# Mutating a minibinder against a Veillonellaceae four-helix bundle

The target is a four-helix bundle protein from Veillonellaceae.

Target sequence: MDHKDLIVWQKAILLTQVIYSLTKQFPRDEVFGLTNQIRRAVISVPSNIAEGFNRGSDKEFIYFLKVAKGSAAEVETQLIISKKLNYINDDDVKPALDLYNEIVRMLGTLIIKIEKKLERKADL

Starting binder: SKRRKELLKAALKRLKKMLEEAKKMMIAVIKLYAFAKSFNSSGDSSSDDESEEILEEALVELASEYISLKRQIDKVEFELDED

Modelled complex:
């Protein structure tokens, strides 16, 4: 596997840092609610990328990359909710959404790359 | 009172759930830290150490939360035993 595949993992770690910082300003009432939920979702992004990488199978890597993409979408939804509830403002959320968009694009590109690799193998 | 005891039991259940969640998150962060280390030790010494630092800070925060939750659980359990 290519060292470039690690870049999306590193971006997911950066997103985790951003989410932990943002959620510090959430109301205490959310400790068992939205704060816990978004922190769990964001940690799952790099966790699934690493799990897929460690499995060593291209089919399994695609599976875990797709799960990571689903977890990233969960983070995006929870950021949108957090903004609508006025826990964070546009300036706060922008860096997190930019990282999210970059991660999803990189995951999509990586999934397509591996799918094409598997198609070439299966043709013979 | 009966109402106070019911409120304490409900609080205890929530605290224990949060303690288990904090433990699971700490385990996940430890695994991520090990993953970061495996790439640094096997390869490029110029690779970004920022991931390890970020994960160390997250783990410190989770450990502090875990200790706080355990302390709160102990206090609620003590109050239940007094009643």
């Amino acid at each position: 596997m290519d060292h470039k595949d690690l870049i999306v993992w590193q971006k997911a770690i950066l997103l985790t840092q951003v989410i932990y910082s943002l959620t510090k300003q959430f109301p205490r009432d959310e400790v068992f609610g939205l704060t816990n939920q978004i922190r769990r979702a964001v940690i799952s992004v790099p966790s699934n990328i690493a799990e897929g990488f460690n499995r060593g199978s291209d089919k399994e890597f695609i599976y875990f990359l797709k799960v990571a993409k689903g977890s990233a979408a969960e983070v995006e939804t929870q950021l949108i909710i957090s903004k609508k509830l006025n826990y964070i403002n546009d300036d706060d959320v922008k860096p997190a959404l930019d990282l999210y968009n970059e991660i999803v694009r990189m995951l999509g590109t990586l999934i397509i790359k591996i799918e094409k690799k598997l198609e070439r193998k299966a043709d013979l | 009172s009966k109402r106070r005891k019911e409120l304490l039991k409900a609080a205890l259940k929530r605290l224990k759930k949060m303690l288990e969640e904090a433990k699971k998150m700490m385990i996940a962060v430890i695994k991520l830290y090990a993953f970061a280390k495996s790439f640094n030790s096997s390869g490029d010494s110029s690779s970004d150490d920022e991931s390890e630092e970020i994960l160390e800070e997250a783990l410190v925060e989770l450990a502090s939360e875990y200790i706080s939750l355990k302390r709160q659980i102990d206090k609620v359990e003590f109050e239940l035993d007094e009643d």

Every structure and binding outcome here is a prediction from a modelled interface, not a measurement.

## Round 1: F to V at position 35, E to W at position 61

In the starting binder, our first reference, F35 lies against target W9, A50, F53 and N54, while E61 forms a salt bridge with target K24. Computed binding drops sharply, and no reliable pose emerges. Losing the aromatic ring, the charge pair or both could be responsible.

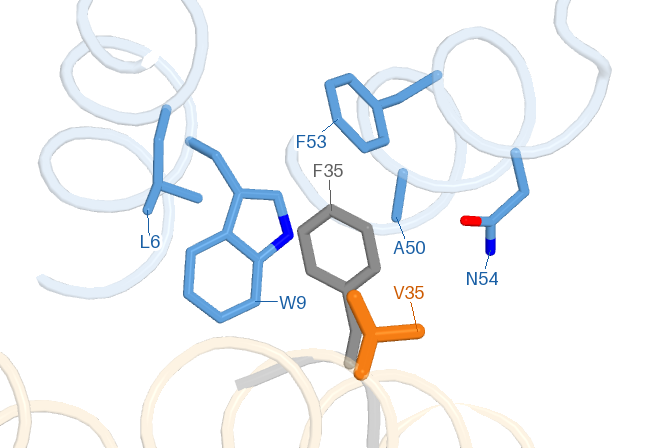
F (gray) to V (orange) at position 35, overlaid on the reference pose, with target L6, W9, A50, F53 and N54 in blue. Only one of the repeated predictions is pictured each time, with dashes for its possible hydrogen bonds; a bond that most other predictions lack is treated as absent in the text.

## Round 2: F to Y at position 39, S to L at position 51

Binder F39 touches target L6, and binder S51 touches target W9. The modelled interface deteriorates. The binder docks differently, with Y39 hydrogen-bonding to target D58 and L51 against target T109 and L110. Perhaps the larger side chains fit the original site poorly.

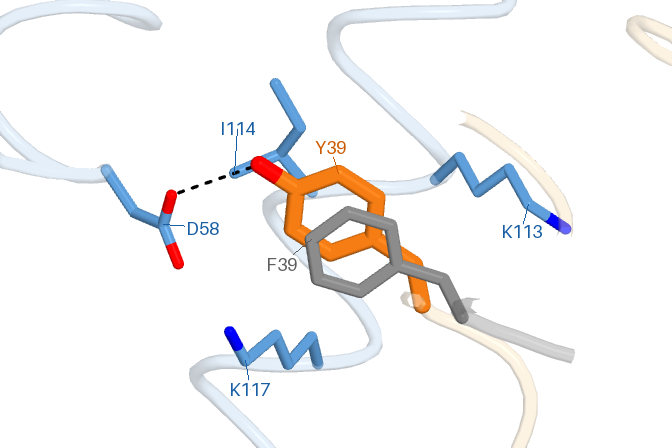
F to Y at position 39 by target D58, K113, I114 and K117, with the old binder overlaid on the new pose.

## Round 3: F to I at position 35, E to F at position 50

Binder F35 spans target W9, A50, F53 and N54, whereas E50 has no stable partner. Computed binding goes far down. I35 keeps only target W9, F50 grazes target Q10 and L14, and binder F39 gains contact with W9 as S51 loses it. Isoleucine probably cannot cover the ring's footprint, though either mutation may contribute.

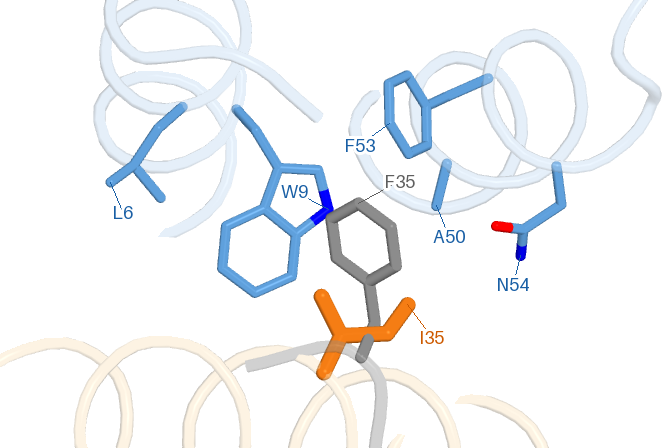
F to I at position 35, with target L6, W9, A50, F53 and N54.

## Round 4: E to I at position 21, I to F at position 54

Binder E21 pairs with target R40, and I54 nestles against target I13, L14 and Q17. The modelled interface deteriorates badly, leaving no trustworthy pose. A lost salt bridge and an oversized ring are both plausible causes.

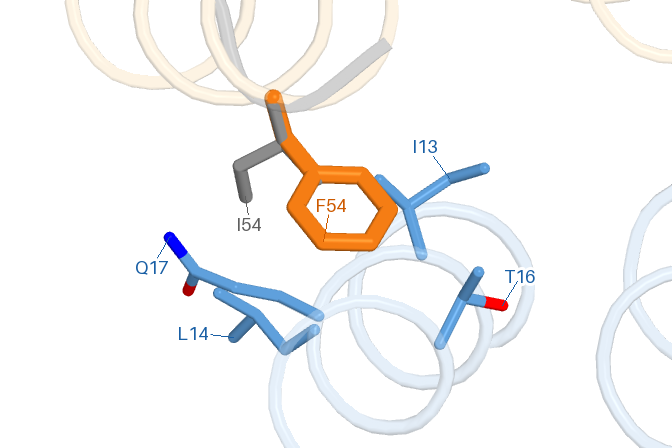
I to F at position 54, overlaid on the reference pose, with target I13, L14, T16 and Q17.

## Round 5: F to I at position 39, N to E at position 40

On the binder's first helix, F39 meets target L6 and N40 makes no lasting contact. Computed binding holds level, so neither mutation is kept. I39 touches target L6 and W9, suggesting an aliphatic side chain can serve here.

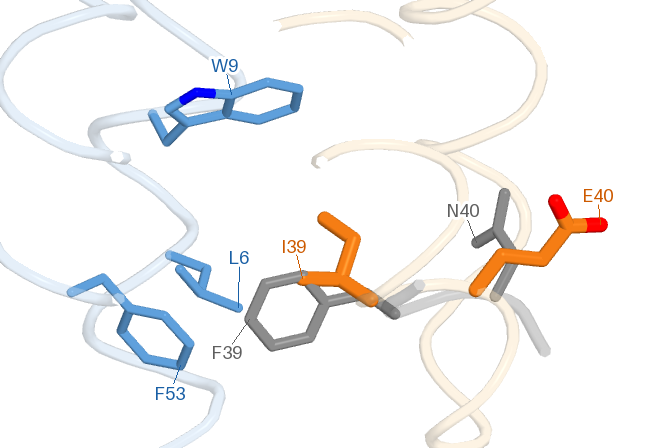
F to I at position 39 and N to E at position 40, with target L6, W9 and F53.

## Round 6: M to H at position 18

Binder M18, on the first helix, rests against F32 in a target loop. The modelled interface improves, and this becomes the reference. H18 touches the same residue. Its flat ring may suit the aromatic neighbour, but the contacts alone don't explain the gain.

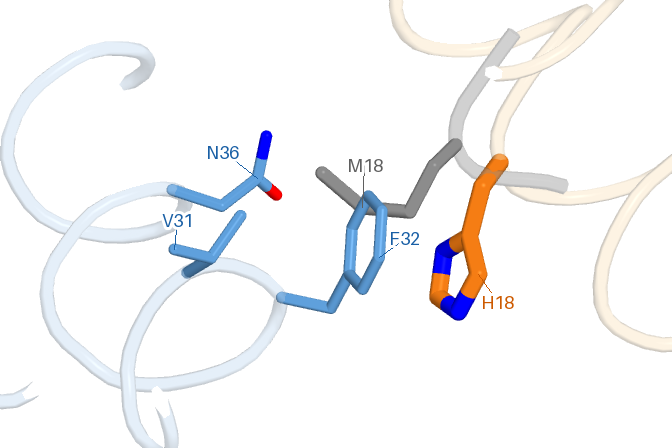
M to H at position 18, with target V31, F32 and N36.

## Round 7: S to P at position 46, S to A at position 68

Both serines sit on the binder's second helix without consistently touching the target. The modelled interface is essentially unchanged. Neither replacement finds a partner, which probably explains it, and the reference stays.

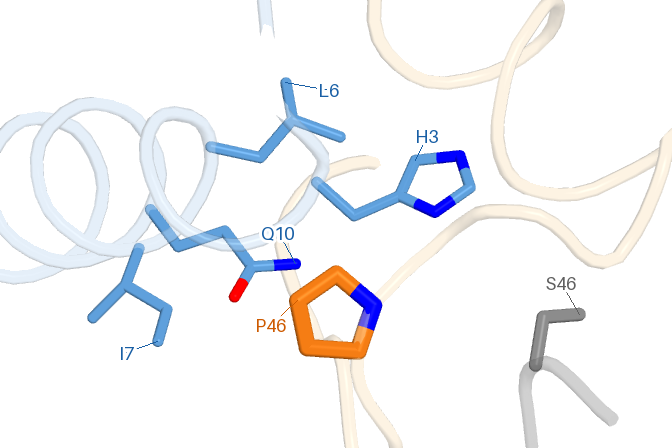
S to P at position 46 by target H3, L6, I7 and Q10, with the old binder overlaid on the new pose.

## Round 8: A to Y at position 11, D to L at position 48

Neither A11 nor D48 of the binder holds a target contact. Computed binding barely moves, and both mutations are dropped. L48 now leans on target Q10 and binder S47 hydrogen-bonds to it, so added contacts need not bring a predicted gain.

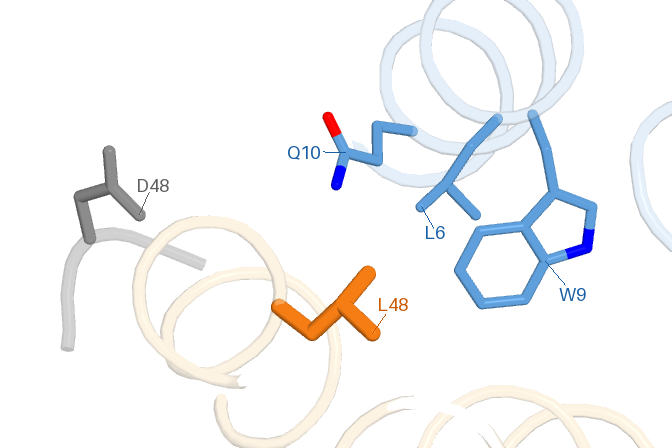
D to L at position 48 by target L6, W9 and Q10, with the old binder overlaid on the new pose.

## Round 9: A to T at position 36, I to T at position 54

Binder A36 sits against target W9, and I54 against target I13, L14 and Q17. Computed binding falls steeply, with no dependable pose. Threonine might crowd the tryptophan at position 36, supply too little hydrophobic surface at 54, or both.

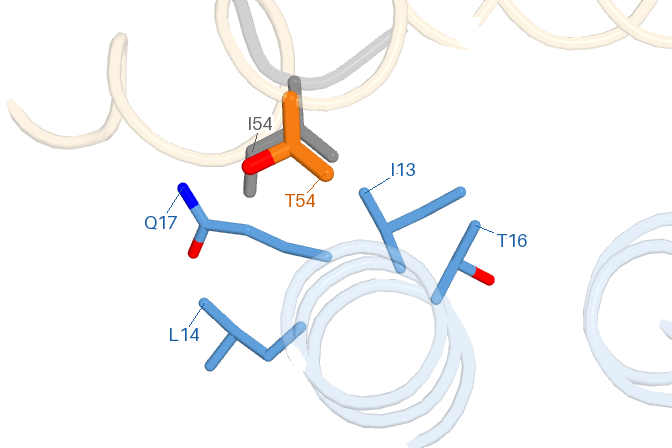
I to T at position 54, overlaid on the reference pose, with target I13, L14, T16 and Q17.

## Round 10: S to W at position 51, I to Y at position 54

Binder S51 borders target W9, and I54, a helical turn away, meets target I13, L14 and Q17. The modelled interface deteriorates severely, and the binder cannot be placed with confidence. Two large aromatics likely need more room than these helices leave.

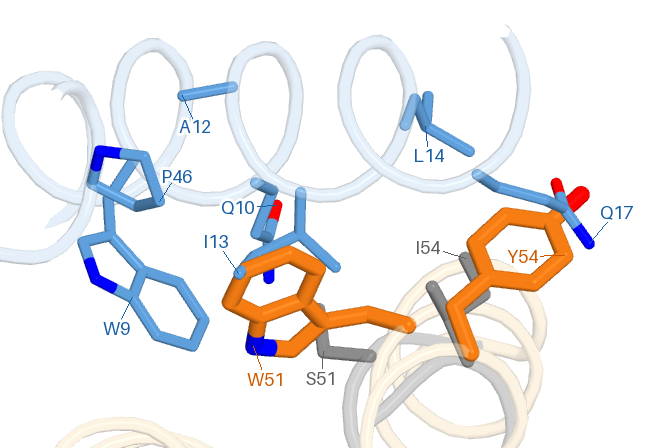
S to W at position 51 and I to Y at position 54, overlaid on the reference pose near target W9, I13, L14 and Q17.

## Round 11: F to I at position 39, L to I at position 69

In the current reference, F39 reaches target M1, L6 and F53, while L69 touches target F32. Computed binding is about the same, and the reference stands. I39 contacts target L6 and W9, and binder I69 and L15 both meet target F32. The hydrophobic packing seems roughly equivalent.

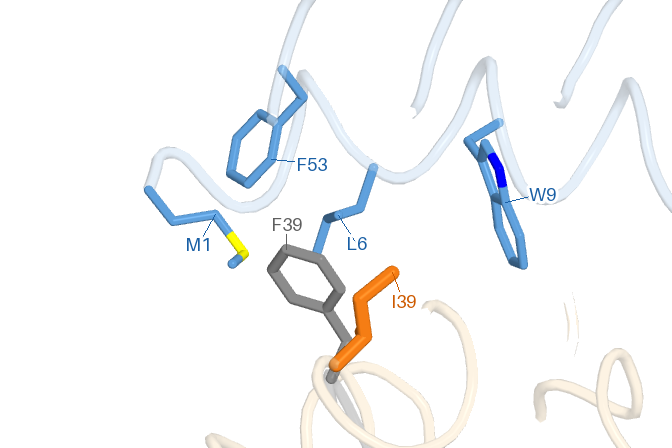
F to I at position 39, with target M1, L6, W9 and F53.

## Round 12: A to L at position 58, I to A at position 67

On the binder's second helix, A58 touches target Y20 and I67 has no regular partner. Computed binding goes up, and both mutations join H18 in the reference.

L58 still meets Y20, while A67 stays off the interface. Binder L32 gains target I13, D48 hydrogen-bonds to target Q10, and E61 loses a salt bridge to target R39. Leucine plausibly covers the tyrosine ring better than alanine, but its effect isn't isolated.

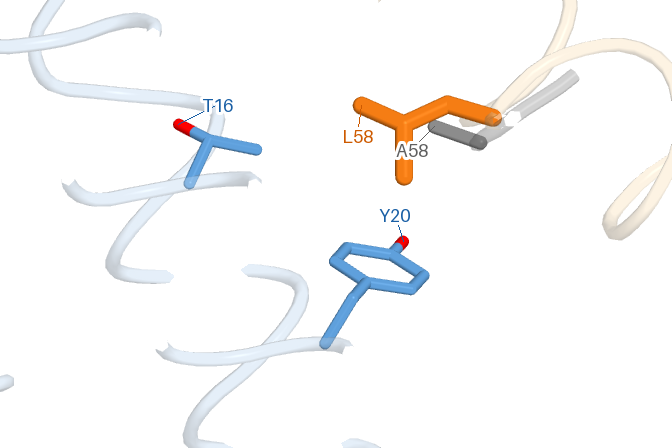
A to L at position 58, with target T16 and Y20.

## Round 13: R to K at position 14

Binder R14 touches target F32 in the starting design but has no persistent contact in this reference. The modelled interface neither gains nor loses, so arginine stays. K14 also lacks a partner and keeps the charge, so presumably little changes.

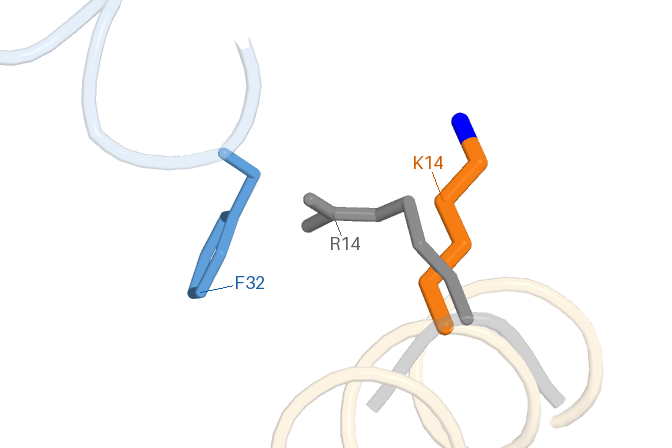
R to K at position 14, with target F32.

## Round 14: D to L at position 48

Binder D48 now hydrogen-bonds to target Q10. With leucine there, computed binding stays level, and D48 is retained. L48 lies against target L6 and Q10, apparently trading the hydrogen bond for comparable packing.

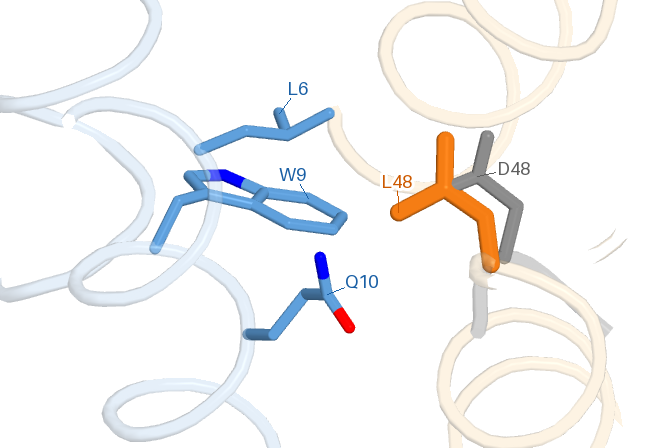
D to L at position 48, with target L6, W9 and Q10.

## Round 15: F to I at position 39

Binder F39, touching target L6, is mutated alone this time. Computed binding shows no real change, and the reference remains. I39 reaches target L6 and W9, supporting the idea that this position needs no ring.

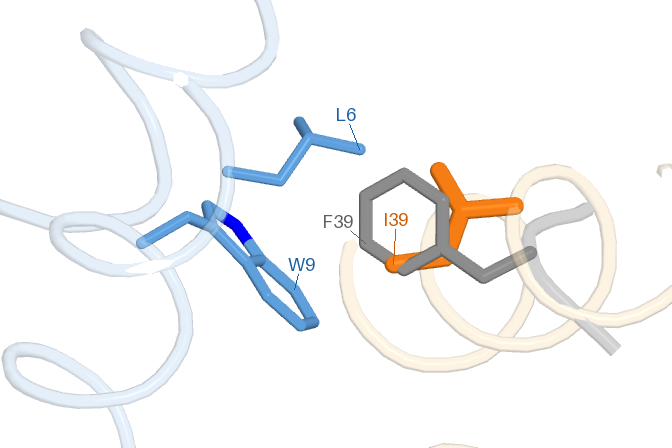
F to I at position 39, with target L6 and W9.

## Round 16: I to S at position 54

Binder I54 fits against target I13, L14 and Q17. This single mutation sends computed binding far down. S54 hydrogen-bonds to Q17 but loses I13 and L14. The polar bond apparently cannot make up for the missing hydrophobic packing.

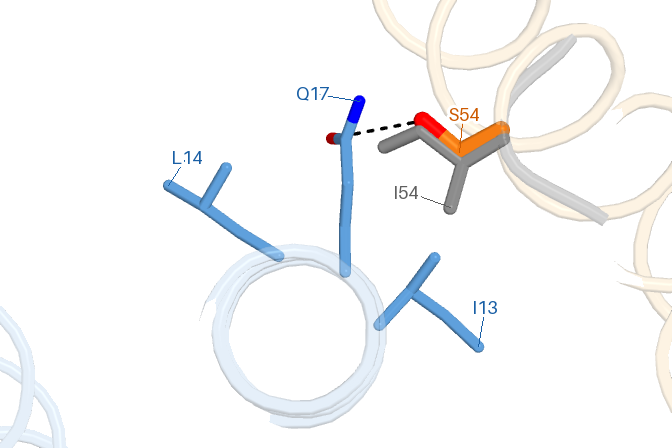
I to S at position 54, with target I13, L14 and Q17.

## Round 17: E to L at position 21

In this reference, binder E21 hydrogen-bonds to target N36. The modelled interface deteriorates greatly, with no convincing pose. Leucine's side chain offers neither hydrogen bonds nor charge, so it probably suits the polar patch at target N36 and R40 poorly.

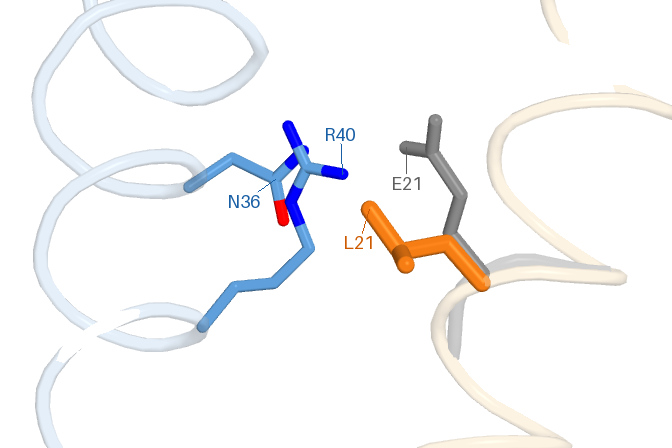
E to L at position 21, overlaid on the reference pose, with target N36 and R40.

## Round 18: H to L at position 18, I to N at position 54

Binder H18 rests on target F32, and I54 on target I13, L14 and Q17. Computed binding plunges. L18 touches target V31 and F32, while binder N54 keeps only target Q17, with a hydrogen bond. Other binder residues gain contacts with target F32 and I43, and D48 loses its bond to target Q10. Given round 16, lost packing at position 54 is the likeliest cause, though L18 may contribute.

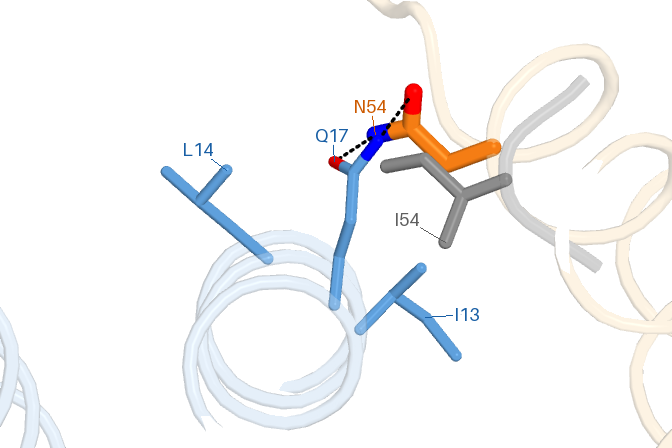
I to N at position 54, with target I13, L14 and Q17.

## Round 19: E to A at position 57

Binder E57 only brushes target Q17. The modelled interface is much as before, and the mutation isn't kept. A57 makes no stable contact, suggesting that the glancing one matters little.

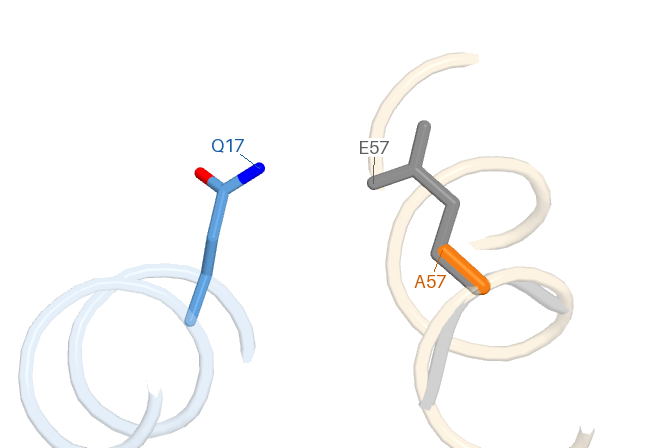
E to A at position 57, with target Q17.

## The final design and what this target wants

The best design is the reference from round 12, carrying M to H at position 18, A to L at position 58 and I to A at position 67. Its computed binding is far above the starting binder's, and its interface is confidently predicted.

Final binder: SKRRKELLKAALKRLKKHLEEAKKMMIAVIKLYAFAKSFNSSGDSSSDDESEEILEELLVELASEYASLKRQIDKVEFELDED

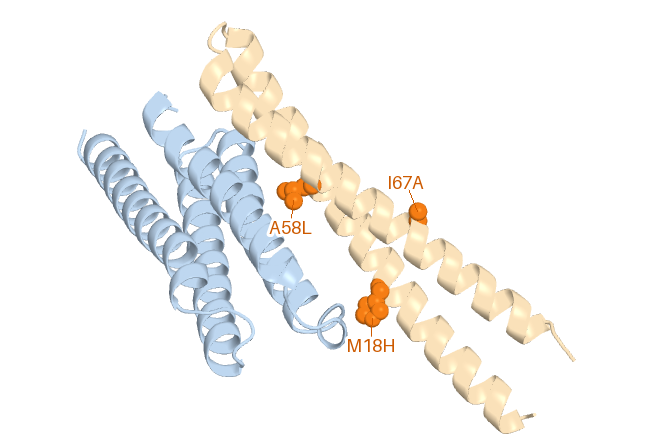
The final complex, with the target pale blue, the binder pale orange and the mutated side chains as orange spheres.

The predictions favor a closely fitted hydrophobic centre. Keep isoleucine at binder position 54, against target I13, L14 and Q17, and probably phenylalanine at 35, against target W9, A50, F53 and N54. Every variant at either position has far lower computed binding, although F35 is only changed alongside another residue. Binder L32, A36, S51 and L55 complete the packing around target W9 and I13, and M25 lies against target R39, R40 and I43.

Around that centre, the models favor histidine at 18 beside target F32, glutamate at 21 facing target N36, and possibly leucine at 58 on target Y20. Binder E61 pairs with target K24, though its contribution is never tested alone. Position 39 accepts phenylalanine or isoleucine, and 48 accepts aspartate or leucine.

The predictions argue against small polar residues at 54 and aliphatic ones at 21. With less certainty, since these come in pairs, they also disfavor shrinking F35 or adding bulk at 36, 51 or 54.